# Minibinder variants against a Pseudonocardiaceae WXG100 protein

The target is a WXG100-family protein from Pseudonocardiaceae.

Target sequence: MSQYGYDDGMLVQVISATDTALGQMRNLNSAVQGIGGQLPTVNNSTSGMKLAQLLGEWSTDYNRIVGELENLNAKAQALLQTNRNVETETGGAAQ

Starting binder sequence: KKKKKKEKKEEQEEAIKEVRILKRRAYKMIEKFFEAFEKFIKDAKKKEEKKPDGEKNKAQIKKYNEMLKKLDSLKKSAKSMKKD

Structure prediction before any mutation:
């Protein structure tokens, strides 16, 4: 818990690392969607259908990886909040 | 007491490793799509450049060049996910 110091520090590192990765993933997806919006109509050629398939595969992989990163981030934040709640309860309840 | 402290440290170290693993998986997953995207843009650019000068859409060629520059930046960003 925070009275050990290193637990909170490691949880902050996980939150920071997942936030950075999420930002990188969101920037990548924004750029991919921007490139897709600039291309000619994708539905009327073999090359356009292949690109639409690649965009769909990327969207699926993107959502899955973002979900896993968000789960790690949320777990770390919940543990940090739990550590701080226990610290507050212990300090206040001890009276 | 030593057991609980060790278990918490191991859980936190595994969470950091999991972030690292997820970032490497993201890089592996997108690398093939970057290559296919790059090939698609380069092929489209080549087809436009092979047209006679009176038929070339120079604005479109400039857009393809801008997309290739953006793609190069994305590759660099994705490599940071592989590295860490």
């Amino acid at each position: 818990m925070s009275q050990y110091g290193y637990d909170d520090g490691m949880l902050v590192q996980v939150i920071s690392a997942t936030d950075t990765a999420l930002g990188q993933m969101r920037n990548l997806n924004s750029a991919v969607q921007g490139i897709g919006g600039q291309l000619p109509t994708v539905n009327n050629s073999t090359s356009g259908m292949k690109l639409a398939q690649l965009l769909g595969e990327w969207s699926t992989d993107y959502n899955r990886i973002v979900g896993e990163l968000e789960n790690l981030n949320a777990k770390a934040q919940a543990l940090l909040q739990t550590n701080r709640n226990v610290e507050t309860e212990t300090g206040g309840a001890a009276q | 007491k030593k057991k609980k402290k060790k278990e918490k440290k191991e859980e936190q170290e595994e969470a950091i490793k999991e972030v690292r693993i997820l970032k490497r998986r993201a890089y592996k997953m997108i690398e093939k799509f970057f290559e296919a995207f790059e090939k698609f843009i380069k092929d489209a650019k080549k087809k436009e450049e092979k047209k006679p000068d009176g038929e070339k859409n120079k604005a479109q060629i400039k857009k393809y060049n801008e997309m290739l520059k953006k793609l190069d930046s994305l590759k660099k960003s994705a490599k940071s996910m592989k590295k860490d």

All structures and binding outcomes here are computed, and none has been tested by experiment.

## 1. F37R

With F37R, the predicted association with the target deteriorates sharply. In the template, initially the starting binder, F37 on the first helix rests against target I35 and L51. The variant cannot be placed reliably, probably because a charged side chain suits this hydrophobic patch poorly. The template is unchanged.

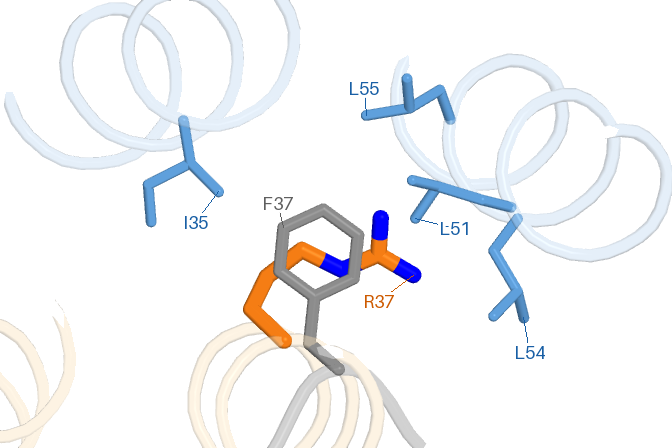
F37R laid onto the template's pose near target I35, L51, L54 and L55, with the old side chain gray, the new one orange and target residues blue. In every panel, a dashed line is a polar contact in that particular model; the text goes by what most predictions agree on, which may be fewer bonds.

## 2. F40H

Per the model, F40H probably leaves recognition of the target intact. Binder F40, a turn beyond F37, lies against target L39, S47 and L51. Histidine gives up L39, keeps the other contacts and hydrogen-bonds to S47, which may offset the lost nonpolar packing. The template keeps F40.

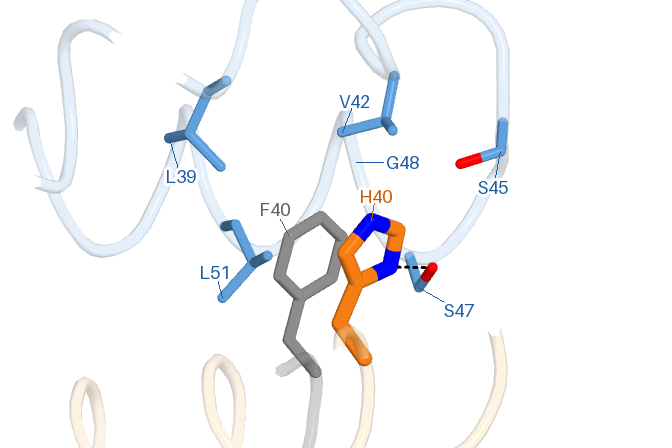
F40H with target L39, S47 and L51.

## 3. M81S

For M81S, the predicted outcome is a loss of affinity. Binder M81, late in the second helix, reaches target Q24, M25 and L28. With serine, the model finds no dependable arrangement, suggesting that a short polar side chain cannot cover this surface. M81 stays.

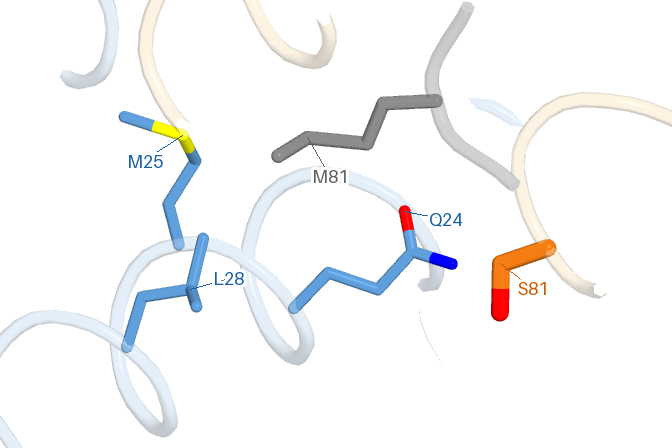
M81S laid onto the template's pose beside target Q24, M25 and L28.

## 4. K9R+F37R

The computed binding call for K9R+F37R is a large loss. In the template, K9 leans on target Y6 and F37 on target I35 and L51. The variant's placement is uncertain. F37R alone has a similar effect, so little can be learned about K9R. Neither substitution is kept.

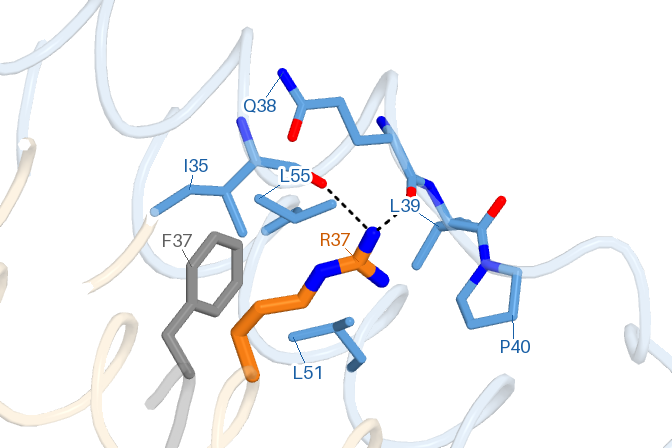
F37R with target I35, L39, L51 and L55.

## 5. L22H+A26Y

L22H+A26Y reduces predicted target engagement relative to the template. On the binder's first helix, L22 meets target E68 and L69, and A26 meets target M25. No trustworthy pose emerges for the variant. Histidine may be too polar or tyrosine too bulky, but their effects cannot be separated. The template stands.

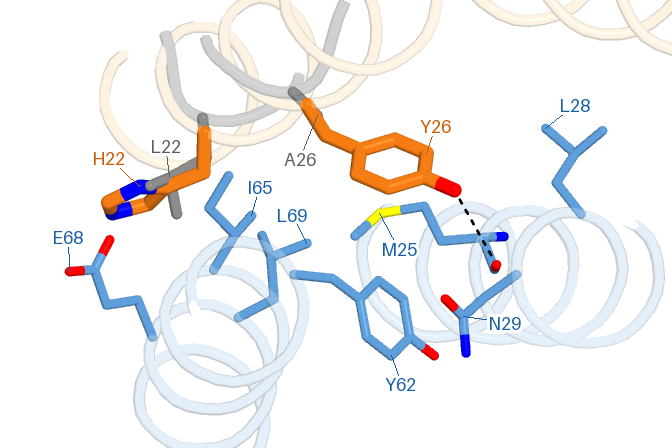
L22H and A26Y among target M25, L28, I65, E68 and L69.

## 6. S77N

With S77N, the modeled association seems to weaken. S77, on the binder's second helix, has no persistent contact with the target, yet the variant's position becomes uncertain. Contacts do not explain this, although asparagine's low helix propensity could contribute. S77 is retained.

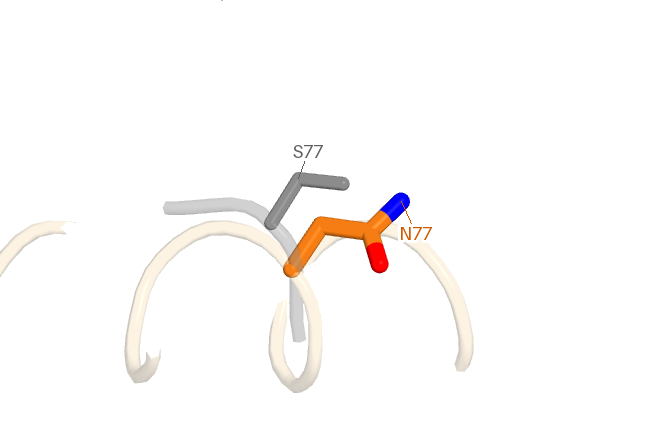
S77N, with no target residue close enough to be drawn.

## 7. I16L+L74E

Per the model, I16L+L74E probably has little effect on recognition. Leucine at binder position 16 preserves the contacts with target Q13 and V14 and adds M10. On the second helix, E74 still meets target A31 and also reaches I35, presumably through its methylene groups. Binder M81 meanwhile loses target M25, so gains and losses may cancel. Neither substitution is adopted.

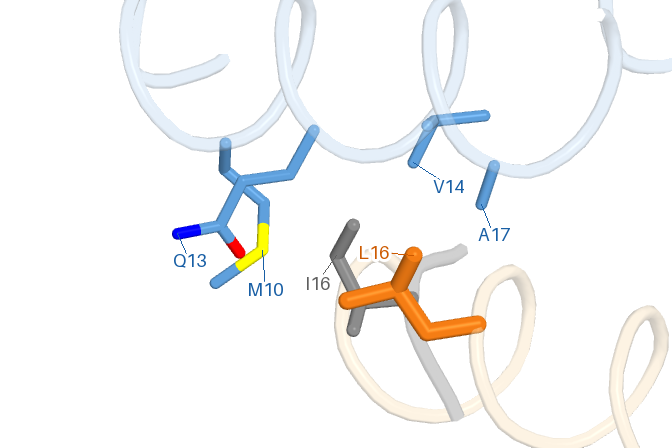
I16L with target M10, Q13, V14 and A17.

## 8. E18R

For E18R, the predicted outcome is a gain of affinity. Binder E18, on the first helix, rests on target L72. Arginine keeps that contact and forms a salt bridge with target E68. Replacing a negative charge with a positive one beside this acid is the likely benefit. This variant becomes the template.

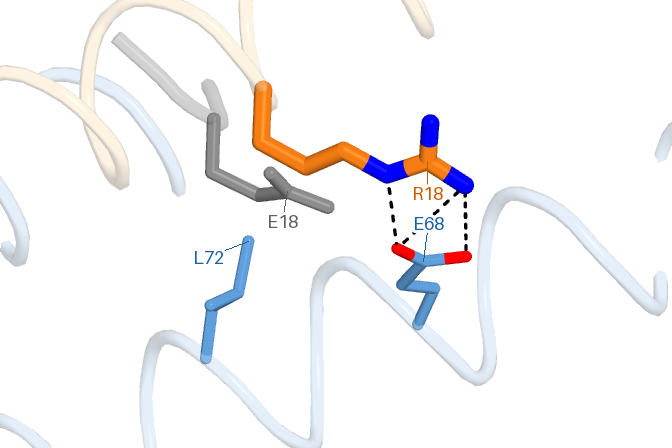
E18R with target E68 and L72.

## 9. K5R+K9P

The computed binding call for K5R+K9P is essentially no change. Near the binder's N-terminus, K5 lies against target Y6, whereas R5 only grazes target D7. K9 just brushes target M10 in the current template, and proline makes no lasting contact. Elsewhere, binder M81 picks up target L28. Tolerance of a helix-breaking proline suggests that this end contributes little. The template still carries only E18R.

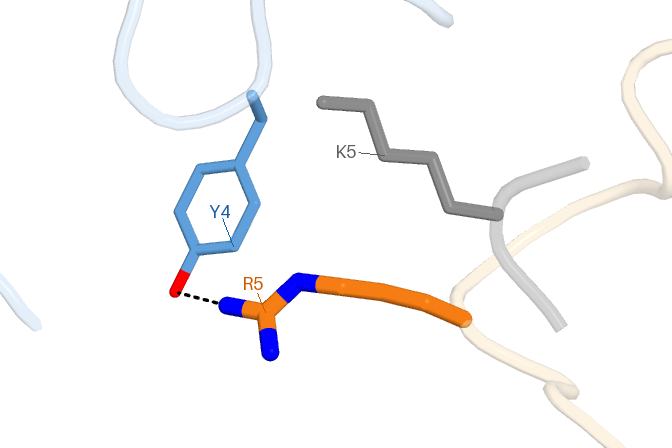
K5R near target Y4, with the old binder laid onto the new pose.

## 10. K9P+Q12R

K9P+Q12R leaves predicted engagement comparable to the template's. Proline again drops the faint contact with target M10, and binder M81 again gains target L28. R12 lies against target M10 as Q12 does, and its charge finds no salt-bridge partner, which may be why little changes. Neither substitution is carried forward.

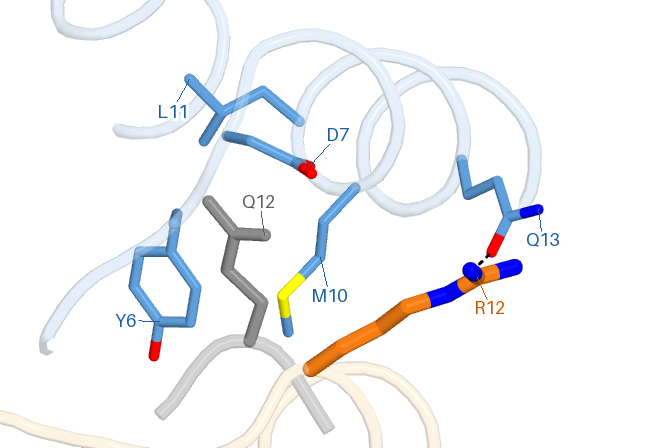
Q12R with target Y6, D7, M10, L11 and Q13.

## 11. Q12G+L74E

With Q12G+L74E, the predicted association improves. Glycine trades the packing of binder Q12 on target M10 for light contact with M10 and V14, while E74 again adds target I35 to A31. Elsewhere, binder R25 forms a salt bridge with target D61, and binder Y27 and F34 gain target L28 and I35, respectively.

Removing the side chain at position 12 may let the first helix settle differently. L74E brings no net gain alongside I16L, but neither of the present substitutions is tested alone. Both join E18R in the template.

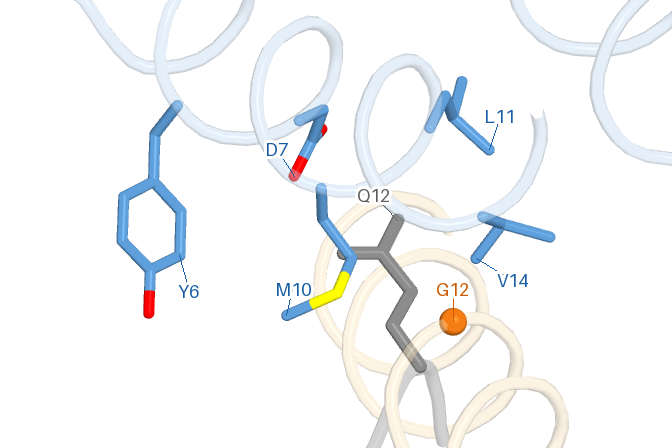
Q12G with target Y6, D7, M10, L11 and V14.

## 12. E13Y+K70W

Per the model, E13Y+K70W probably impairs recognition. Binder Y13 sits more fully on target M10 than E13 does. On the second helix, W70 lies against target A31 and I35, where K70 only skims I35 and Q38. However, binder M67 loses target Q38 and binder E74 loses target I35. The indole may crowd its neighbors, though the tyrosine could also be responsible. Both are discarded.

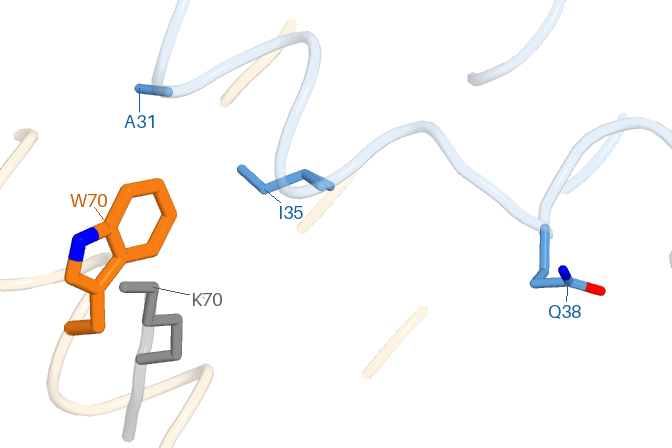
K70W with target A31, I35 and Q38.

## 13. R18W+V19A

For R18W+V19A, the predicted outcome is a large loss of affinity. In the template, R18 pairs with target E68 and rests on L72, while V19 meets target A17 and L69. The model cannot settle on a pose for the variant. Tryptophan cannot form the salt bridge and alanine fills less space, so either or both could be responsible. The template keeps R18 and V19.

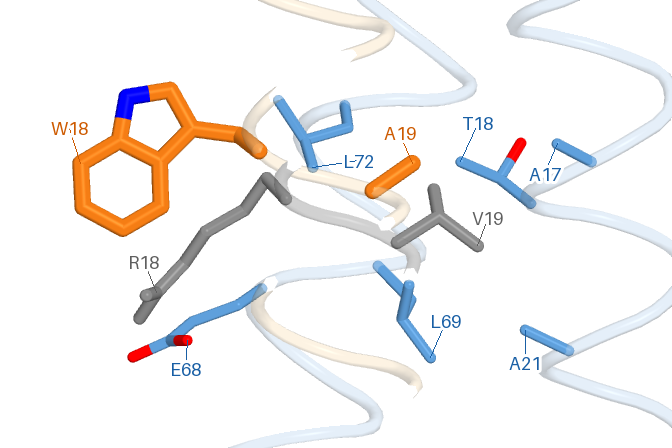
R18W and V19A with target A17, T18, E68, L69 and L72.

## 14. I16M

The computed binding call for I16M is no appreciable change. Binder I16 contacts target V14, and the longer methionine also reaches Q13 and A17. Together with the earlier leucine variant, this suggests that the site accepts several hydrophobic shapes without rewarding extra reach. I16 remains.

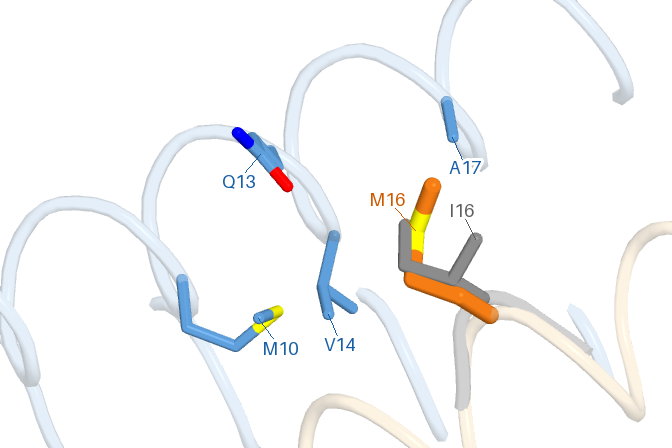
I16M with target M10, Q13, V14 and A17.

## 15. E10T+L22I

E10T+L22I greatly improves predicted engagement, and the binder shifts on the target. Binder position 10 has no stable target contact before or after. I22 keeps target E68 and L69 but releases I65, which binder A26 now meets. Binder V19 moves from target A17 and L69 to T18 and L72, and the salt bridge from binder R18 to target E68 disappears.

Isoleucine's branching near the backbone may favor this new fit, but an indirect effect of E10T cannot be excluded. Both enter the template.

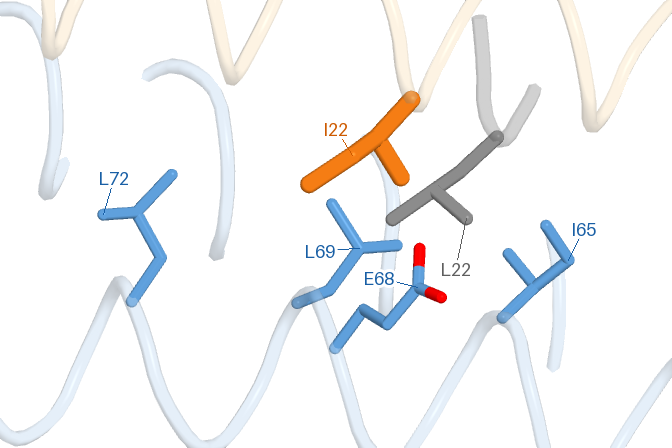
L22I with target I65, E68, L69 and L72.

## 16. A15Q+A36I

With A15Q+A36I, the modeled association deteriorates markedly. Binder A15 lightly touches target V14 and L72, and glutamine grazes only V14. I36 presses on target L54, which A36 merely brushes.

Along the same helix, V19 exchanges target L72 for A17 and A26 gains target M25, while F33 loses target V32 and F34 loses target W58. One or both larger side chains may push the helix out of its close fit. Neither is kept.

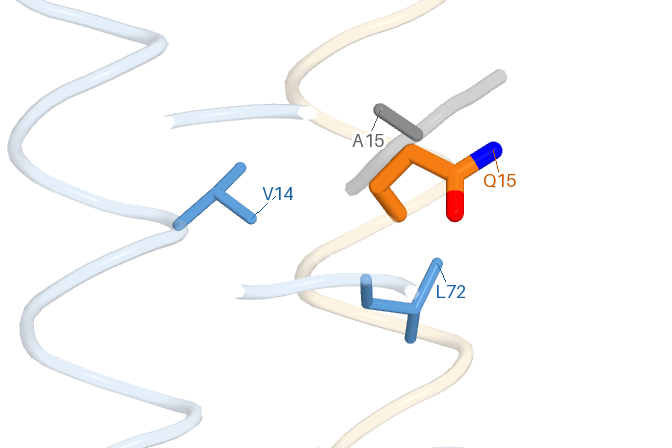
A15Q with target V14 and L72.

## Final design

The best design is variant 15, which carries E10T+Q12G+E18R+L22I+L74E and is predicted to bind far better than the starting binder, with a confidently modeled interface.

Final binder sequence: KKKKKKEKKTEGEEAIKRVRIIKRRAYKMIEKFFEAFEKFIKDAKKKEEKKPDGEKNKAQIKKYNEMLKKLDSEKKSAKSMKKD

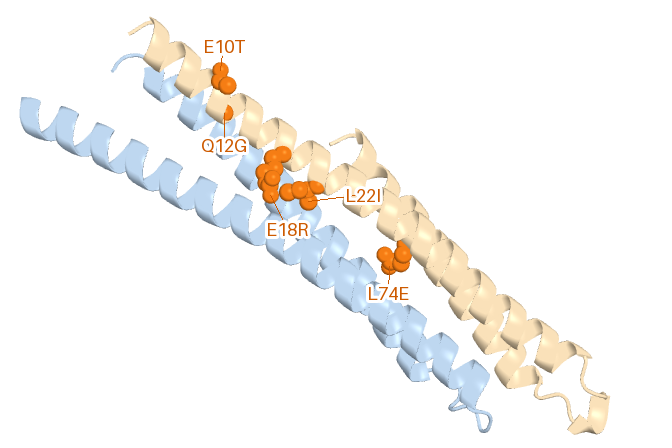
The final complex, with the target pale blue, the binder pale orange and side chains that differ from the start shown as orange spheres.

## What the target wants

The predictions favor a long hydrophobic face on the binder's first helix. Binder I30, F33, F34 and F37 cover target L28, V32, I35, L39, L54, L55 and W58, and F40 extends this patch to target L51. Position 37 appears to need a nonpolar side chain, while position 40 also accepts histidine.

Earlier in that helix, the model favors aliphatic residues: binder V19 against target V14, T18 and L72, I22 against target E68 and L69, and a small A26 against target I65. Binder position 16 tolerates isoleucine, leucine or methionine. Arginine is preferred to glutamate at binder position 18, although in the final pose it is binder R25 that pairs with target E68, despite lying near target R64.

On the second helix, binder M67, K70 and L71 flank target I35, and M81 covers target A21, Q24 and M25, where methionine is favored over serine.

The predictions argue against F37R, M81S and S77N individually, and against L22H+A26Y, E13Y+K70W, R18W+V19A and A15Q+A36I as pairs. Each of those pairs introduces a bulkier side chain. Added contact at one position does not reliably raise predicted affinity, and the fit of the whole helical face appears to matter more.